Reading a nanobody's interface with an HTH domain

A glutamate on a helix, set between oily side chains and a short loop, marks this site on a DNA binding HTH domain-containing protein from Acidobacteriota. Every structure and binding outcome here is predicted by computation, and none is measured.

Target: MRKRMESLIGEMLDGRILLEEAMGEFEKIYIQTALERNSNHLCNTATSLGIHRNTLSKRVADYNGKPKPKANGKVSRAKKVVRKKPVVKARKR

Starting nanobody: QVQLQESGGGLVQAGGSLRLSCAASGNISSTSRMGWYRQAPGKEREFVAAITSDGRTNYADSVKGRFTISRDNAKNTVYLQMNSLKPEDTAVYYCASGAFLYWGQGTQVTVSS

Predicted structure:
């Protein structure tokens, strides 16, 4: 598996793929494959990936090209989780 | 999944211009990274130009100043404007979508001296 991955990366570097583009597309494929294996069940998929359900939901919305506001008013982590000071509800990452 | 159709190739004299188009359809985001590549007979496929999801452009040194990549998100189409064509630009030109490079079928460009 490692040698096949190194070969694939070589093709991407020859194609002038930026690291951020490669990482973003890898994450998308990984998450979409995990969703398919879990019959698109968000909670089960988030558990199997070791990430929060809200994080997964945001990623899925981004992949579909239709970003939607989250049901709760939490600050989006995809961006910056800058919460001023009160640690009372500090969402651990 | 994605479907890519290149067009605009053909025969042109050295010094001439062509505009290639790559129409994307199917399950593709209009903000996907898009690239142009070319392969001359007996040579490896090489990078020509790319446009990132946020609109930044990058070019191979051999085409800088002569070729311009652009995109029209409303039409889901990426373009390659090729000016000051040289015989060395003769190749099959491919468009590719995404960072894992979903390839189109290619369009022939022939530059005669």
């Amino acid at each position: 598996m490692r040698k096949r991955m190194e070969s694939l990366i070589g093709e991407m570097l020859d194609g002038r793929i930026l690291l951020e583009e490669a990482m973003g597309e890898f994450e998308k494929i990984y998450i979409q494959t995990a969703l398919e294996r879990n019959s698109n069940h968000l909670c089960n998929t988030a558990t199997s990936l070791g990430i929060h359900r809200n994080t997964l939901s945001k990623r899925v919305a981004d992949y579909n090209g239709k970003p939607k506001p989250k049901a709760n008013g939490k600050v989006s982590r995809a961006k910056k989780v800058v919460r001023k000071k009160p640690v009372v509800k500090a969402r651990k990452r | 999944q994605v479907q890519l159709q290149e067009s605009g190739g053909g025969l042109v004299q050295a010094g001439g211009s062509l505009r290639l188009s790559c129409a994307a359809s199917g399950n593709i985001s209009s903000t996907s990274r898009m690239g142009w590549y070319r392969q001359a007979p007996g040579k490896e496929r090489e990078f020509v130009a790319a446009i990132t999801s946020d609109g930044r452009t990058n070019y191979a040194d051999s085409v800088k100043g002569r070729f311009t990549i652009s995109r029209d998100n409303a039409k889901n189409t990426v373009y390659l404007q090729m000016n000051s064509l040289k015989p060395e630009d003769t190749a099959v030109y491919y468009c590719a979508s995404g960072a894992f490079l979903y390839w189109g079928q290619g369009t022939q460009v022939t530059v005669s001296s």

Numbering is sequential along each chain. That glutamate, the target's Glu21, begins in a salt bridge with the binder's Arg33, while the binder's Phe100 rests against Met12, Phe26 and Ile29. Below, swapped residues are the binder's and the residues they touch are the target's. Each design is compared with the baseline, the best so far.

1. Q: Arg56 in CDR2 forms a salt bridge with Glu20, and Leu101 in CDR3 lies against Ile17. What do R56F and L101P do? A: The modelled interface improves, and both swaps enter the baseline. The binder shifts: Phe56 meets Lys80, Pro101 has no lasting partner, and binder residues Phe47 and Asn58 gain contacts with Gly15 and Arg16. This closer fit to the loop may outweigh the lost salt bridge.

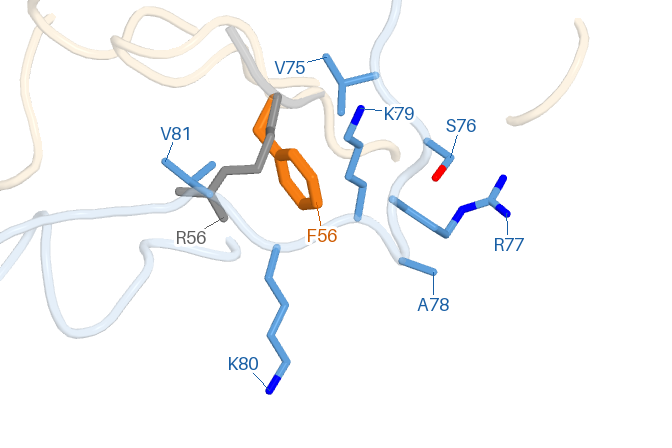
R56F near target Val75 to Val81, with old side chains gray, new ones orange and the target blue. Here and below, any dashes link polar atoms that lie close in one sampled model; the discussion ignores those that don't recur across predictions.

2. Q: Asp54 only grazes Ala71, while Phe56 leans on Lys80. How do D54W and F56L fare? A: Computed binding goes up, making this the baseline. The binder moves again, with Trp54 across Leu18, Glu20, Glu21 and Lys70, and Leu56 brushing Leu18. Covering Leu18 and removing an acid from an acidic neighborhood could both help.

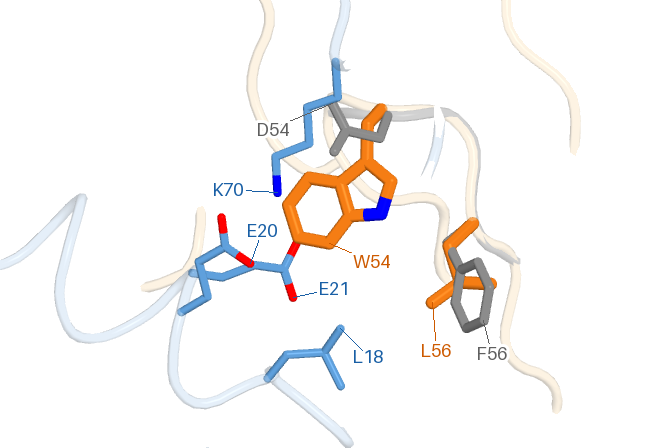
D54W and F56L with target Leu18, Glu20, Glu21 and Lys70.

3. Q: What if W54L and L56E replace that broad ring and the light touch on Leu18? A: The design scores level with the baseline, which stays. Leu54 keeps only Leu18 and Glu56 has no stable contact, but the binder's Ser53 gains hydrogen bonds to Glu21, perhaps compensating.

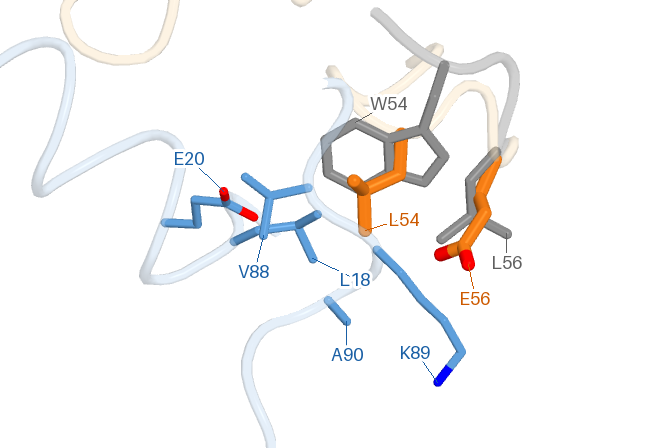
W54L and L56E with target Leu18, Glu20, Val88, Lys89 and Ala90.

4. Q: Gly98 skims Glu25, and Phe100 now nestles among Leu8, Met12, Ala22, Glu25, Phe26 and Ile29. What follows from G98R and F100W? A: The modelled interface deteriorates sharply, and the binder cannot be placed reliably. Both swaps add bulk, so crowding is plausible at either position.

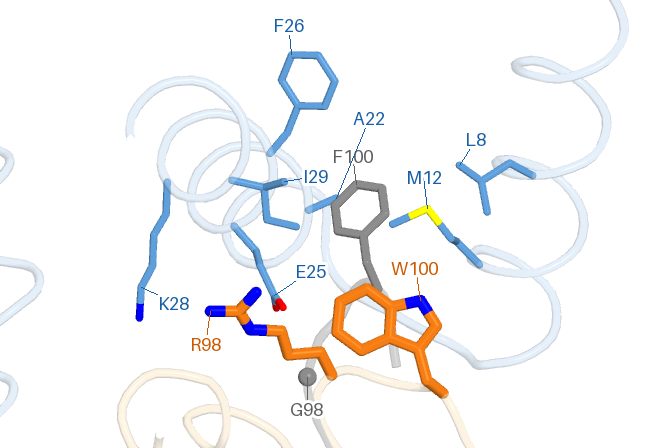
G98R and F100W overlaid on the baseline pose, near target Met12, Glu25, Phe26 and Lys28.

5. Q: Phe100 occupies that hydrophobic patch, while Pro101 has no regular partner. What happens when F100G and P101F move the ring along by one position? A: Computed binding drops steeply, with no dependable pose. Glycine probably leaves the patch bare, and a neighboring ring would point elsewhere.

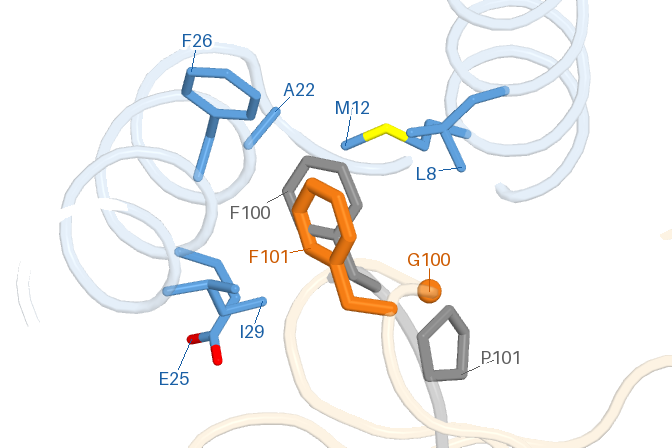
F100G and P101F with target Leu8, Met12, Phe26 and Ile29.

6. Q: Ala99 lies against Glu21 and Glu25, its backbone hydrogen-bonded to the latter. How does A99W do alongside F100W, in the patch next door? A: The pair is computed to be highly unfavorable, and placement is uncertain. Adjacent tryptophans may be too large for a loop so close to the helix.

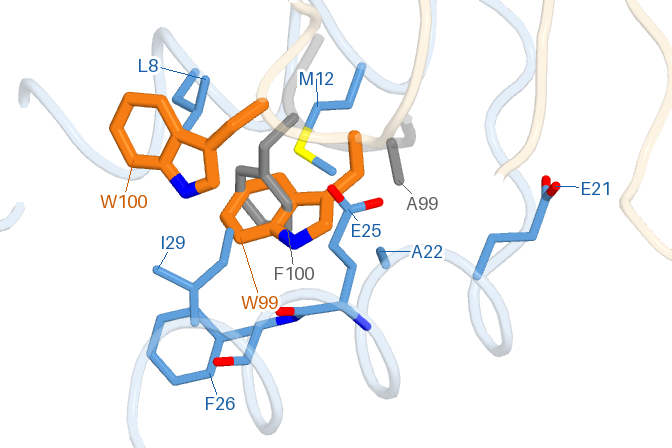
A99W and F100W overlaid on the baseline pose, near target Met12, Glu21, Glu25 and Phe26.

7. Q: Thr52 touches Glu21, and Gly98 just reaches Glu25. What comes of T52I and G98A? A: This design scores far below the baseline and finds no convincing pose. Even a methyl group might disturb a turn that relies on glycine, though isoleucine beside a charged residue could also be responsible.

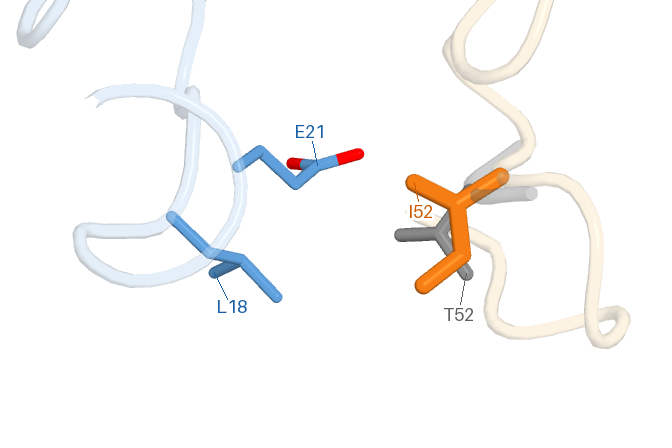
T52I overlaid on the baseline pose, near target Leu18 and Glu21.

8. Q: Ser53 has slight contact with Glu21, and Phe100 sits in its patch. What about S53T with F100M? A: Computed binding goes down a long way. Thr53 holds nothing consistently, and Met100 keeps Met12, Glu25, Phe26 and Ile29 but misses Leu8 and Ala22. A flexible chain probably fills this space less well than a flat ring.

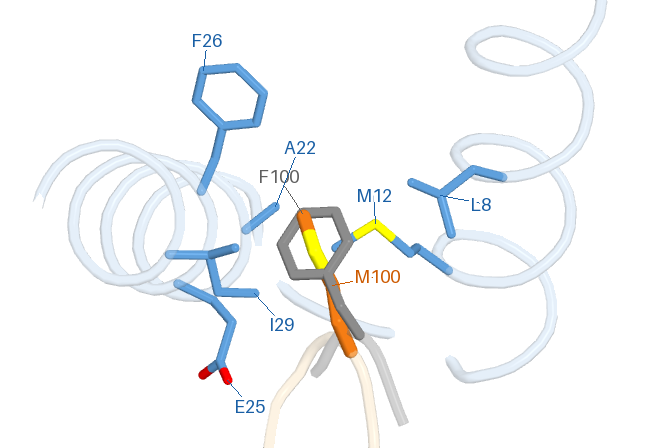
F100M with target Leu8, Met12, Ala22, Glu25, Phe26 and Ile29.

9. Q: Thr31 in CDR1 rests on Pro67, and Trp54 spans Leu18, Glu20, Glu21 and Lys70. Where do T31V and W54I lead? A: The modelled interface is essentially as good, and the baseline stands. Val31 lets go of Pro67, Ile54 retains Leu18, and the binder's Ser53 again bonds to Glu21. A smaller hydrophobic residue at 54 seems sufficient.

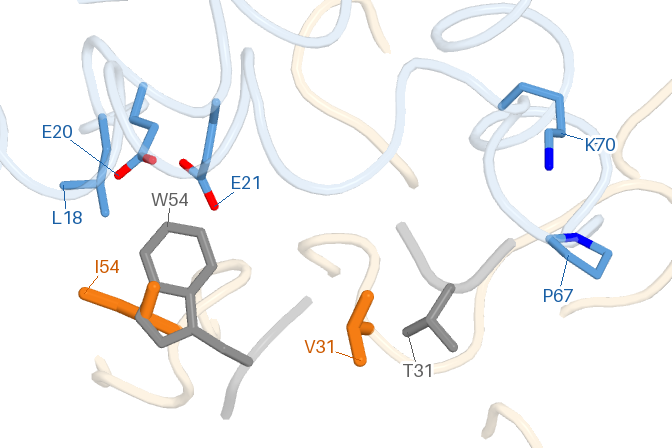
T31V and W54I with target Leu18, Glu20, Glu21, Pro67 and Lys70.

10. Q: Trp54 covers Leu18 and its neighbors, and Phe100 covers the patch around Met12. What is the effect of W54G with F100G? A: The combination is computed to be very unfavorable, leaving the pose unresolved. Stripping both rings presumably sacrifices too much buried surface.

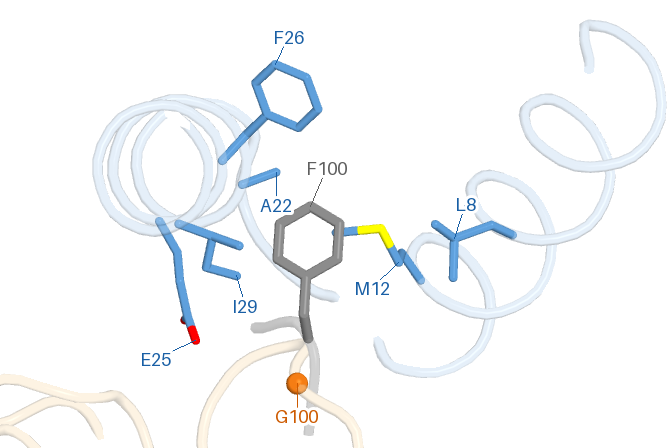
F100G overlaid on the baseline pose, near target Leu8, Met12, Phe26 and Ile29.

11. Q: Tyr59 hydrogen-bonds to Arg16 through its backbone, and Gly98 lies at the edge of Glu25. How do Y59L and G98V compare? A: They score well below the baseline, without a trustworthy pose. Leucine could make the same backbone bond, so suspicion leans toward the branched valine at 98.

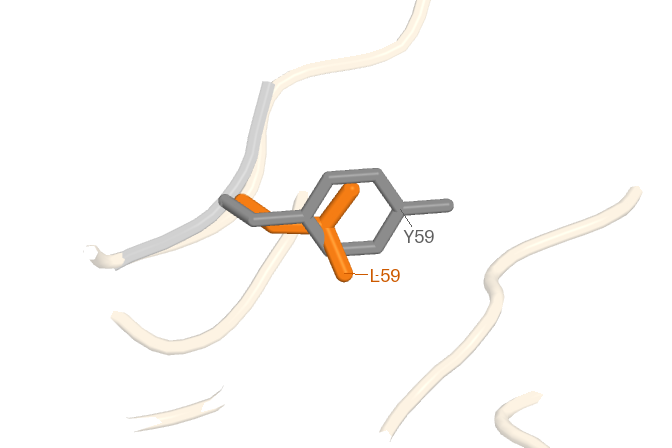
Y59L overlaid on the baseline pose, with no target residue near enough to draw.

12. Q: Leu56 and Gly98 make only glancing contacts, with Leu18 and Glu25 respectively. What do L56D and G98A bring? A: The modelled interface deteriorates badly, and no clear arrangement emerges. An acid at 56 was tolerated in design 3, which points, without proof, to the loss of Gly98.

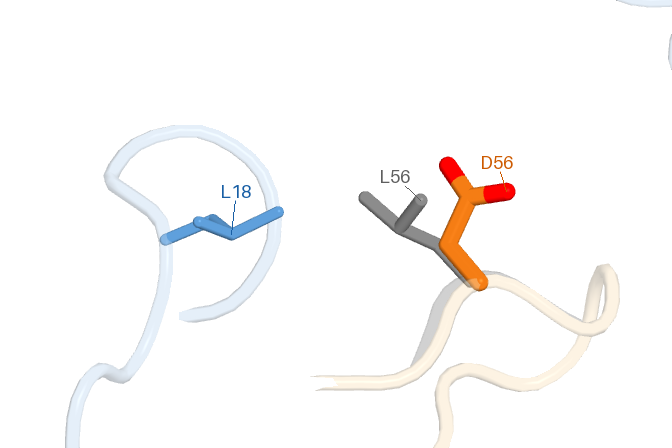
L56D overlaid on the baseline pose, near target Leu18.

13. Q: Arg33 bonds to the backbone of Gly15 and Arg16, lies on Ile17 and pairs with Glu21, while Phe100 holds its patch. What results from R33S and F100R? A: Computed binding falls heavily, and the binder's position is in doubt. Serine is probably too short for arginine's bonds, and a charge is ill suited to an oily patch.

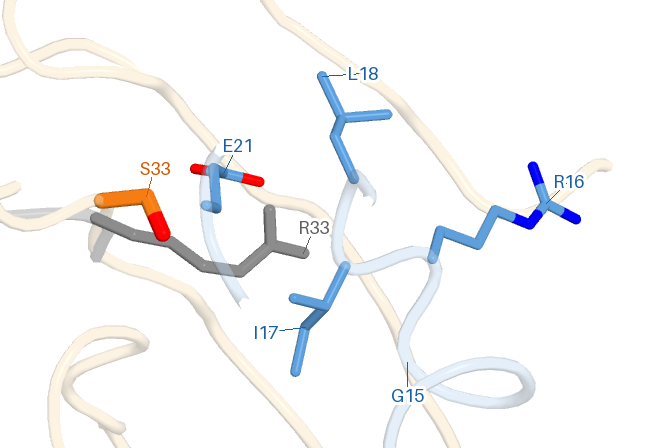
R33S overlaid on the baseline pose, near target Gly15 to Leu18 and Glu21.

14. Q: Ser30 hydrogen-bonds to Lys28 and touches Pro67, and Asn58 both bonds to and leans on Arg16. How do S30I and N58R turn out? A: The design scores far below the baseline. The binder shifts, Ile30 has no settled partner, and Arg58 stays against Arg16, bonding to its backbone. Losing the serine hydroxyl or bringing like charges together could explain the drop.

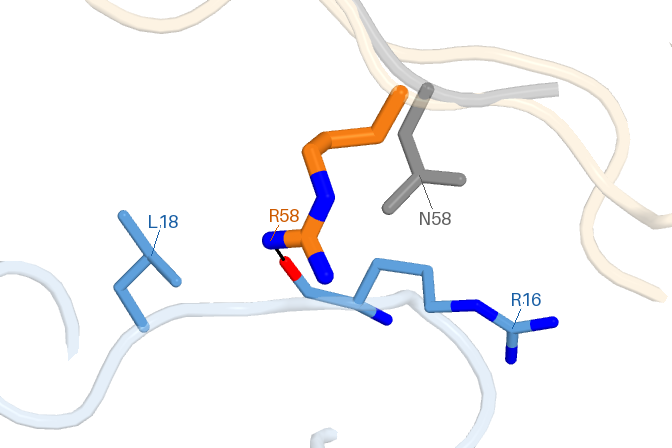
N58R with target Arg16 and Leu18.

15. Q: With Trp54 over Leu18 and Phe100 among Leu8, Ala22, Phe26 and their neighbors, what do W54G and F100L give? A: They are computed to be strongly unfavorable. Gly54 makes no sustained contact, and Leu100 reaches Leu8, Met12, Glu25 and Ile29 but not Ala22 or Phe26. Thinner packing at either site may be the cause.

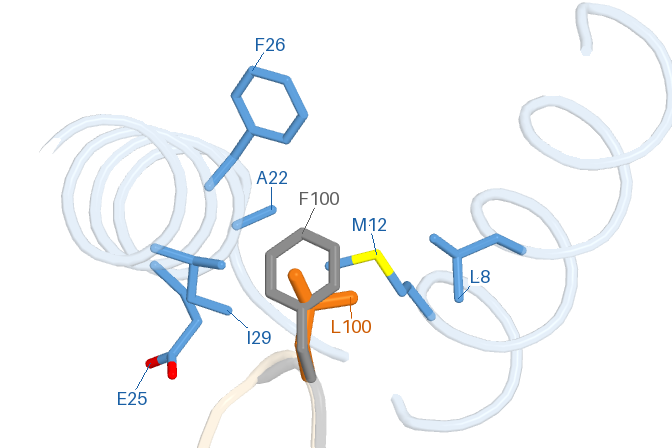
F100L with target Leu8, Met12, Ala22, Glu25, Phe26 and Ile29.

16. Q: Gly98 skirts Glu25, while Ala99 bonds to it and touches Glu21. What happens with G98I and A99G? A: The modelled interface deteriorates greatly, and no pose is credible. Moving the glycine along may distort the backbone that presents Phe100.

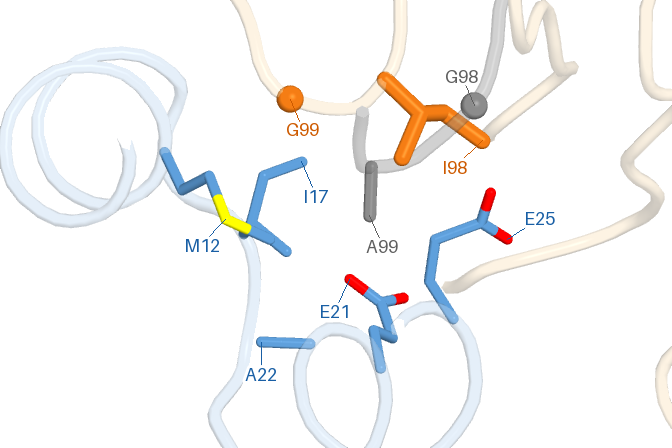
G98I and A99G with target Met12, Ile17, Glu21, Ala22 and Glu25.

17. Q: Ser29 hydrogen-bonds to the backbone of Tyr63, and Thr52 sits against Glu21. What do S29N and T52R do? A: Computed binding goes up, and both swaps are kept. Asn29 bonds to the backbone of Gly65. Arg52 lies along Leu18, bonds to the backbone of Arg16 and forms a salt bridge with Glu21, taking over both links from the binder's Arg33. Its length and charge seem well matched here, though the gain belongs to the pair.

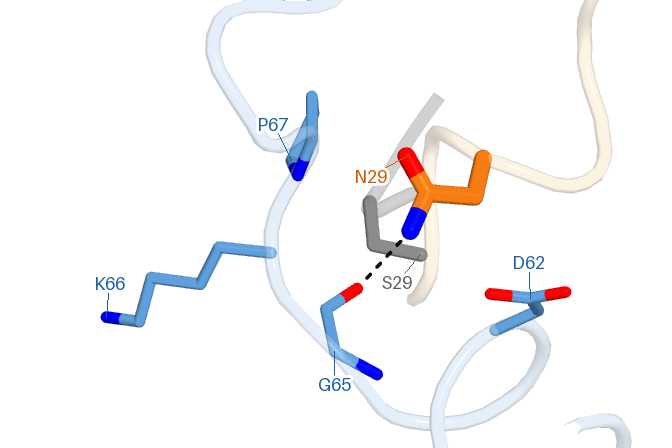
S29N with target Asp62, Gly65, Lys66 and Pro67.

Design 17 is the best overall, carrying S29N, T52R, D54W, R56L and L101P. It scores far above the start, with a moderately confident predicted interface.

Final nanobody: QVQLQESGGGLVQAGGSLRLSCAASGNINSTSRMGWYRQAPGKEREFVAAIRSWGLTNYADSVKGRFTISRDNAKNTVYLQMNSLKPEDTAVYYCASGAFPYWGQGTQVTVSS

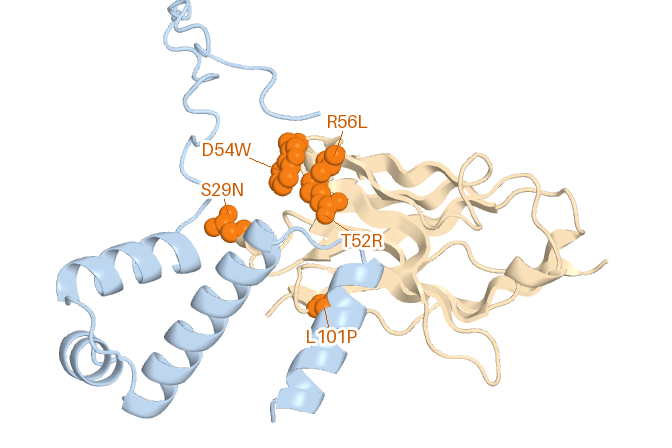
The final complex, with the target pale blue, the binder pale orange and side chains changed from the start as orange spheres.

What does this target want? Because swaps came in pairs, lessons about single positions are inferences. The predictions favor phenylalanine at binder position 100, in the target's patch of Leu8, Met12, Ala22, Phe26 and Ile29, preceded by Gly98 and a small Ala99 whose backbone bonds to Glu25. They also favor arginines at 33 and 52 to engage the target's loop backbone and Glu21, with the binder's Phe47 and Asn58 against Arg16 and Asn29 reaching Gly65. Position 54 accepts tryptophan, leucine or isoleucine, and 56 appears flexible.

The predictions argue against replacing the binder's Phe100 or Gly98, since every design that does so scores far lower. More tentatively, they discourage enlarging Ala99, removing the Ser30 hydroxyl or putting a positive charge at 58, beside the target's Arg16.